Substitutions in a nanobody designed against a VapC toxin

The target is a bacterial VapC family toxin of a type II toxin-antitoxin system.

Target sequence: MIIFDTDIIIWILRGDSDIVSKAKLISVETHGKIYITPIQVAEIYSGMMNNEAKKTKELIESFYFLDINKPIGELAGEYMHKYRKSHNIELADAIIGAAAKIYSFKLFTLNTKHYPMLHKEDILIKLKH

Starting nanobody, numbered sequentially rather than by an antibody scheme: QVQLVEYGGGSVQAGGYLRLSCVASGSISSIYAMGWYRQAPGKERELVASIVDSGYISYADSVKGRFTISRDNAKNTVYLQMNSLKPEDTAVYYCAADTRRILRPDYWGQGTQVTVSS

Structure prediction before any mutation:
């Protein structure tokens, strides 16, 4: 099981060939079980232009969704306390990292320095060529 | 606030080369990605190349193998080396920065004209 970070979703929307190819491979390997939280949805819609709405909605609806609950919120708070100064993480990063940790999911992201709470083997960033 | 200033535009013959640079100042620690966009007359502004803070680089298909983006963090500067230039590369080139990590630039330079003569 894997969570896609916001930046990966945006790269897909922009048609980046390497990211799109990797996302397709992940979809096959997971049997389409790719997850996002409300955080990615909010970030994408906050930056979306009006002419992107249909394409963006179609992509967002292709993912499975994880709810943000109290345990995720508590763990995210712990991550902010521990890493905010040392790694300049944002609350959004902490929540996504906490969700990945609690569900034991891997995270696909290019924003790796903002996820010090995750082990390297739990972060998927390597694009094979 | 982030300020971006482009340098290096001009006119060149087809097959020639140019190097653009973009100097960033202000709240630069918040920059997720920097890149180059271009806009030809009557066309929409399009991504040419971008570099994410983590080092990931993306190119438009039309420039792959001819253009190279790089950065010098000590100088807060991003470069675009433009080789094997074609008339269809003629455009205003804009430096851009994305501080919201959504790959939609929120800061733009004023642009620099690149003209490639056949």

All structures and binding outcomes described here are computed predictions, not measurements.

(1) A33E replaces a methyl group in the binder's CDR1 with an acidic side chain. The parent, here the starting design, has no reliable placement on the target, so the contacts of Ala33 are unknown. The design is predicted to bind worse and is dropped. It cannot be placed reliably either, which leaves the result without a structural explanation.

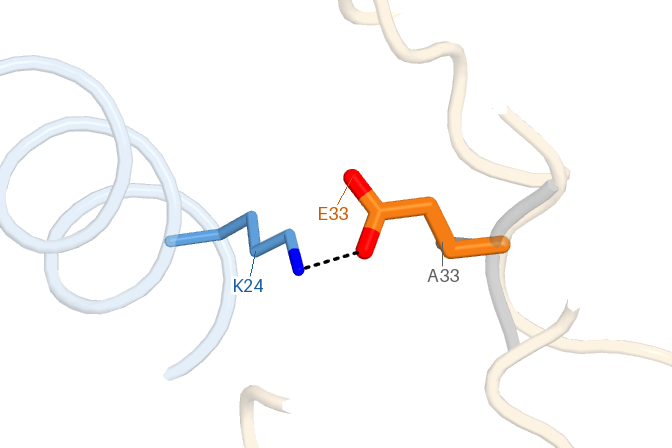
A33E is shown near target Lys24 with the parent laid onto the new pose, the old side chain in gray, the new one in orange and target residues in blue. Only one of the repeated predictions is pictured each time, with dashes for its possible hydrogen bonds; a bond that most other predictions lack is treated as absent in the text.

(2) V52L and S58N lengthen an aliphatic side chain and exchange a hydroxyl for an amide in CDR2. Neither original residue has known contacts. Predicted binding is worse, so the starting design remains the parent. The modelled complex is still too uncertain to suggest why.

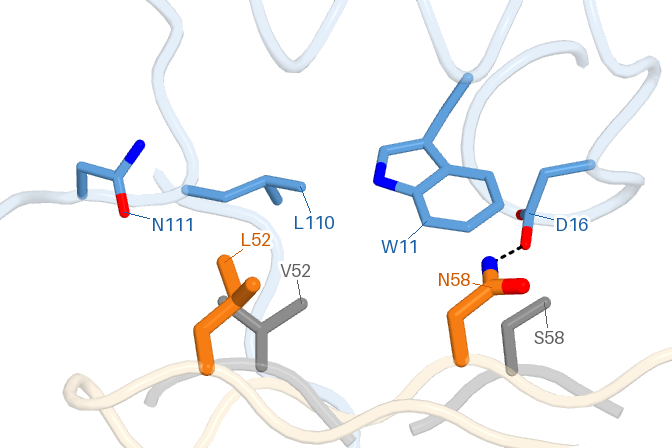
V52L and S58N are shown with target Trp11, Asp16, Leu110 and Asn111.

(3) I102R and L103F put a positive charge and an aromatic ring in place of adjacent aliphatic CDR3 residues, whose partners are likewise undefined. This pair is also predicted to bind worse and is not kept. No dependable binding mode emerges, and the effects of the two substitutions cannot be separated.

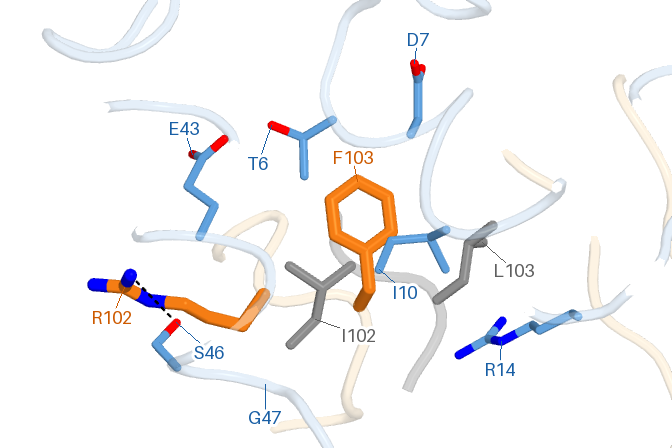
I102R and L103F are shown with target residues including Asp7, Ile10, Arg14 and Gly47.

(4) R104Q removes a positive charge from CDR3 while keeping a polar side chain. What binder Arg104 touches in the parent is unknown. The design is predicted to bind worse, and Arg104 stays. With the placement still uncertain, the loss cannot be traced to a contact.

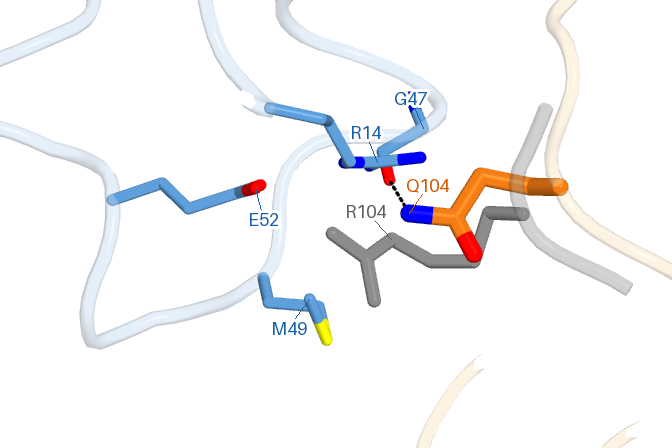
R104Q is shown with target Arg14, Gly47, Met49 and Glu52.

(5) Y56F removes a ring hydroxyl in CDR2, and I102R adds a long cationic side chain to CDR3. Neither old residue has assignable contacts. The design is predicted to bind better and becomes the parent. The nanobody now takes a defined position: its Phe56 lies against target Trp11, Ile19 and Leu110, while its Arg102 rests on target Gly47 and makes a backbone hydrogen bond to target Arg14. A plain phenyl ring plausibly suits that hydrophobic patch, where burying a hydroxyl could be costly. Neither substitution is tested alone, however, and design 3 shows that I102R does not guarantee a gain.

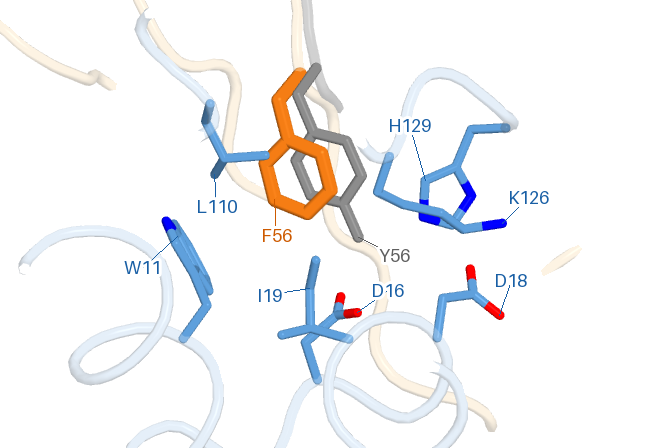
Y56F is shown with target residues including Trp11, Ile19 and Leu110.

(6) R102H and L103K shift a positive charge one position along CDR3. In the parent, Arg102 contacts target Arg14 and Gly47, while Leu103 sits against target Leu13, Met48 and Glu52 and makes a backbone hydrogen bond to Arg14. Predicted binding is essentially unchanged, and the parent is retained. Binder His102 still meets Gly47, and Lys103 lies against target Asp7 and Ile10. Binder Arg100 gains contacts with target Asn88, Glu90 and Asp93, but binder Asp61, Lys64 and Arg101 lose polar links to target Ser17, Asp18 and Asp5, respectively. The gains and losses may roughly cancel.

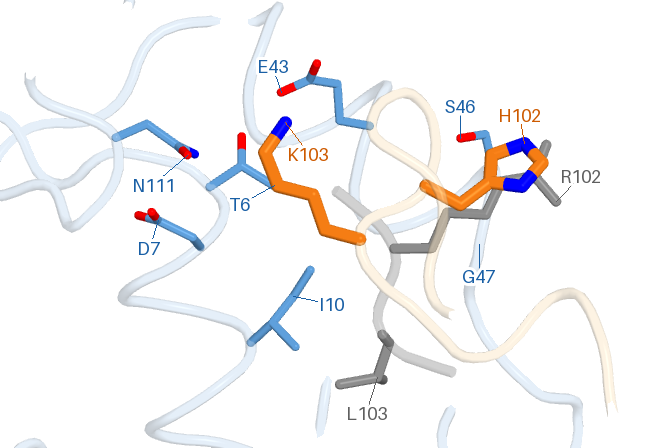
R102H and L103K are shown near target Asp7, Ile10 and Gly47, with the parent laid onto the new pose.

(7) A33E is made in design 5, where Ala33 has no consistent contact with the target. The result is predicted to bind worse and is set aside. Binder Glu33 forms a salt bridge with target Arg14, but binder Asp98 loses its own bridge to that residue. Binder Val52 also leaves target Trp11, and binder Lys64 no longer pairs with target Asp18. The new bridge thus appears to replace an existing one at a cost elsewhere.

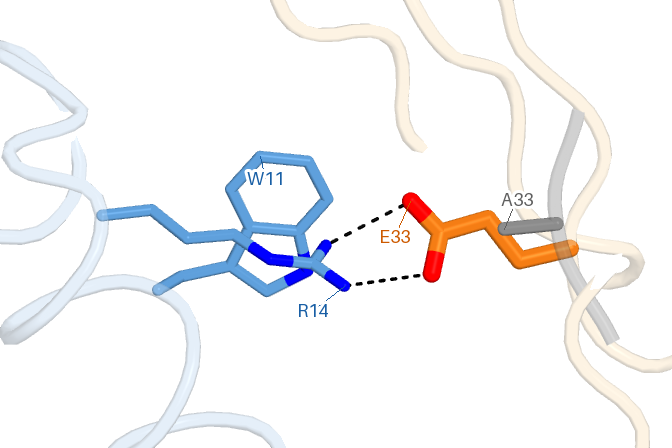
A33E is shown with target Trp11 and Arg14.

(8) Y32Q and F56L each remove an aromatic ring from the binder. Tyr32 only grazes target Asp7, whereas Phe56 covers target Trp11, Ile19 and Leu110. Predicted binding is far worse, and design 5 remains the parent. The complex loses its defined arrangement. Leucine may be a poor replacement for a broad, flat ring on this patch, although the loss of Tyr32 could also contribute.

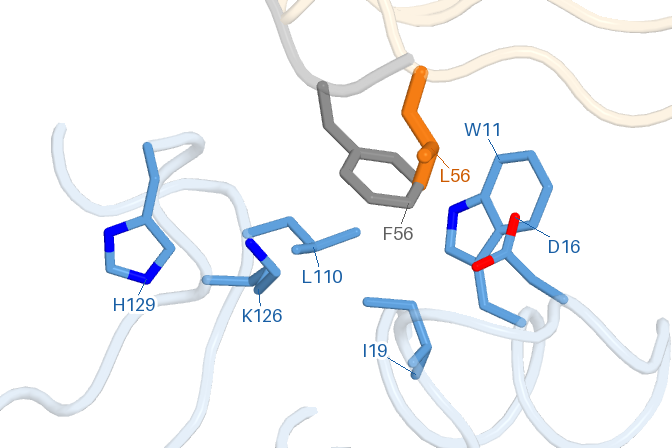
F56L is shown with target residues including Trp11, Ile19 and Leu110.

(9) T99L and R104N alter CDR3, where Thr99 has no stable target contact and Arg104 leans on target Met49. The design is predicted to bind better, and both substitutions are carried forward. Binder Asn104 keeps the Met49 contact and adds hydrogen bonds to target Glu52 and the backbone of target Gly47, while binder Leu99 finds no steady partner. Binder Arg100 gains a salt bridge with target Glu90. In exchange, binder Ile57 and Lys64 part from target His129 and Asp18, and binder Arg102 loses its backbone hydrogen bond to target Arg14. The short amide probably fits the nearby polar groups well, but an indirect effect of Leu99 cannot be excluded.

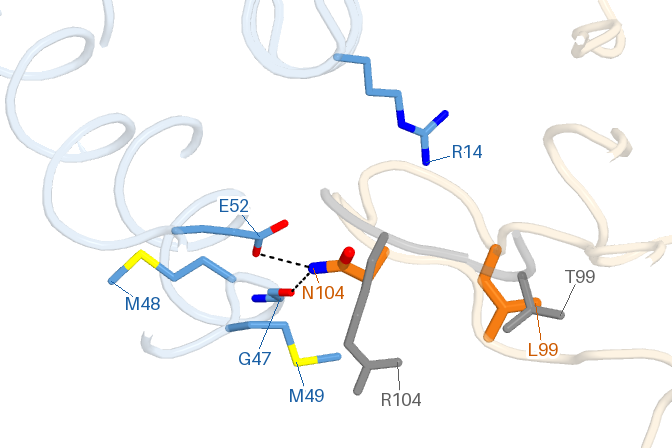
T99L and R104N are shown with target residues including Gly47, Met49 and Glu52.

(10) Y32G removes a CDR1 side chain, and R102I restores the starting residue in CDR3. In the parent, Tyr32 hydrogen-bonds to target Asp7, and Arg102 lightly brushes target Ile10 and Arg14. The design is predicted to bind far worse and is discarded. No reliable placement remains. Glycine may loosen CDR1 as well as removing its hydrogen bond, and isoleucine lacks arginine's reach and charge, but their shares of the loss are unknown.

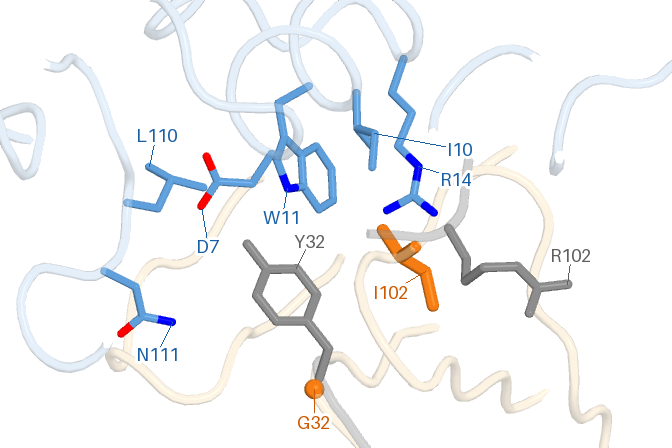
Y32G and R102I are shown near target Asp7, Ile10 and Arg14, with the variant laid onto the parent's pose.

(11) A33E is made in design 9, where Ala33 again lacks a steady target contact. This time predicted binding is better, and the design becomes the parent. As in design 7, binder Glu33 takes over the salt bridge to target Arg14 from binder Asp98, and binder Val52 leaves target Trp11. Here, however, binder Arg102 regains its backbone hydrogen bond to Arg14, and the backbones of binder Asn104 and target Gly47 become hydrogen-bonded. The binder's Lys64 bridge is already absent and so cannot be lost. Given designs 1 and 7, the glutamate seems to help only alongside a suitable CDR3.

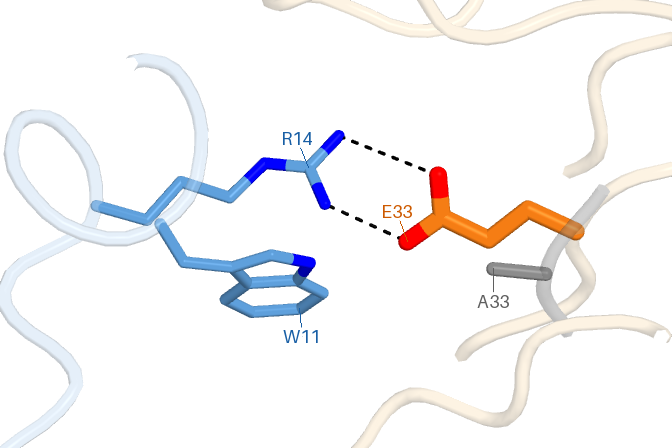
A33E is shown beside target Trp11 and Arg14.

(12) M34V and D98S shorten side chains in CDR1 and CDR3. Neither old residue consistently touches the target in the parent. The design is predicted to bind better and is adopted as the parent. Binder Val34 and Ser98 make no steady target contact either, so contacts do not explain the gain. Removing Asp98 might relieve repulsion with binder Glu33, or valine might change how CDR1 is supported.

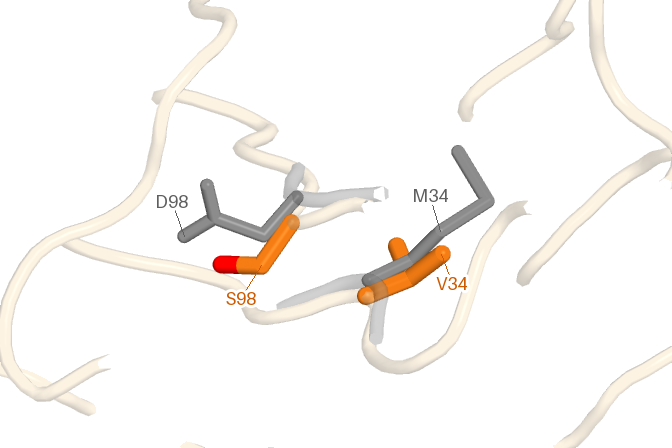
M34V and D98S are shown, with no target residue close enough to be drawn.

(13) S54Y adds bulk to CDR2, and L103D adds a negative charge to CDR3. Ser54 only skims target Leu110, Asn111 and Lys113. Leu103 nestles among target Ile10, Leu13 and Met48, with a backbone hydrogen bond to Arg14. Far worse binding is predicted, and the parent stands. The nanobody can no longer be placed with confidence. A carboxylate is probably unwelcome among those nonpolar side chains, and tyrosine may crowd the space around binder position 54.

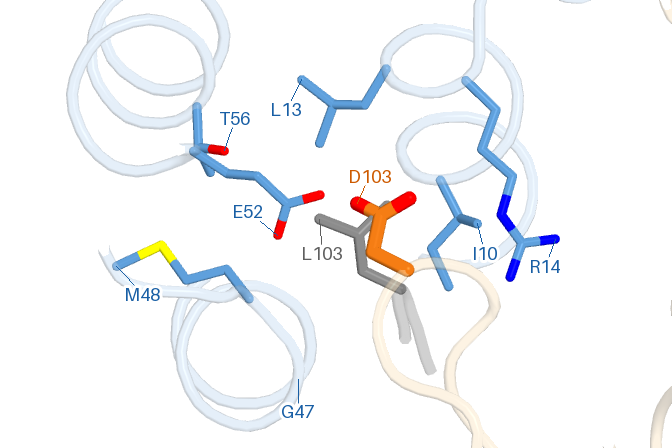
L103D is shown near target Ile10, Leu13 and Met48, with the variant laid onto the parent's pose.

(14) R102Y and N104W bring large aromatic rings into CDR3. In the parent, Arg102 hydrogen-bonds to target Arg14 and the Ser46 backbone and rests on Gly47. Asn104 hydrogen-bonds to target Gly47 and Glu52 and touches Met49. The design is predicted to bind far worse, so neither substitution is kept. The binding mode becomes undefined, perhaps because the rings cannot fit so near the target backbone or reproduce those hydrogen bonds.

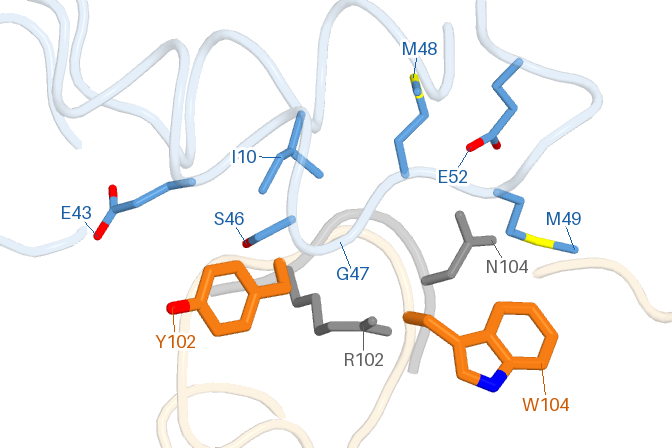
R102Y and N104W are shown with target residues including Ser46, Gly47, Met49 and Glu52.

(15) D53E and S58W enlarge two CDR2 side chains. Asp53 has marginal contact with target Asn111 and Lys113, while Ser58 lies against target Trp11 and hydrogen-bonds to Asp16. Predicted binding is worse, and the parent is unchanged. Binder Glu53 stays peripheral, near target Asn111 and His114. Binder Trp58 keeps the serine's interactions and also presses against Asp16, but binder Phe56 loses target Ile19, and binder Asp61 loses its hydrogen bond to target Ser17. The bulky indole may push these neighbors away from their partners.

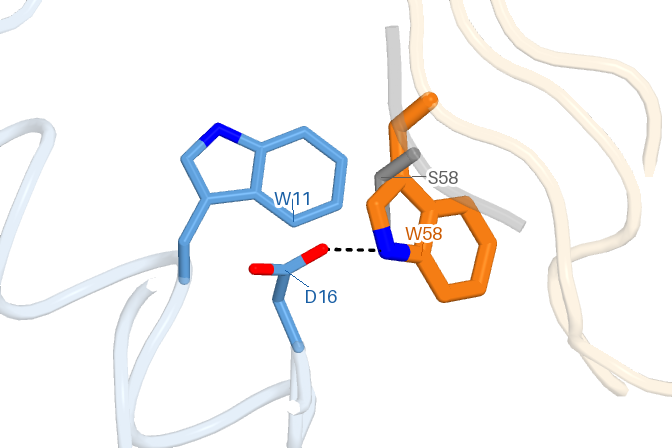
S58W is shown with target Trp11 and Asp16.

Design 12 is the best overall and is predicted to bind far better than the starting nanobody, with a confidently modelled interface. It carries A33E, M34V, Y56F, D98S, T99L, I102R and R104N.

Final sequence: QVQLVEYGGGSVQAGGYLRLSCVASGSISSIYEVGWYRQAPGKERELVASIVDSGFISYADSVKGRFTISRDNAKNTVYLQMNSLKPEDTAVYYCAASLRRRLNPDYWGQGTQVTVSS

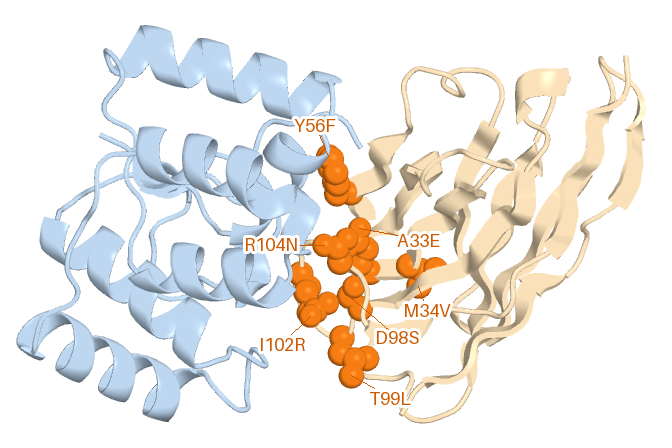
The whole final complex is shown with the target in pale blue, the binder in pale orange and side chains that differ from the start as orange spheres.

The predictions favor a binder that covers both nonpolar patches: an aromatic Phe56 on target Trp11, Ile19 and Leu110, and an aliphatic Leu103 on target Ile10, Leu13 and Met48. Binder Leu47, Ser50 and a small, polar Ser58 also surround Trp11, while Ser58 and Asp61 hydrogen-bond to target Asp16 and Ser17. Hydrogen-bonding side chains at binder Arg102 and Asn104 suit the target backbone at Ser46 and Gly47, with Asn104 also reaching Glu52. The charges are complementary: binder Arg100 pairs with target Glu90, binder Arg101 with target Asp5, Glu43 and Asp93, and binder Glu33 with target Arg14, the last being favored only once CDR3 carries Leu99 and Asn104. Although the evidence comes from paired substitutions, the predictions argue against stripping the rings from binder positions 32 and 56, placing an acid at 103, or adding bulky aromatics at 54, 58, 102 and 104.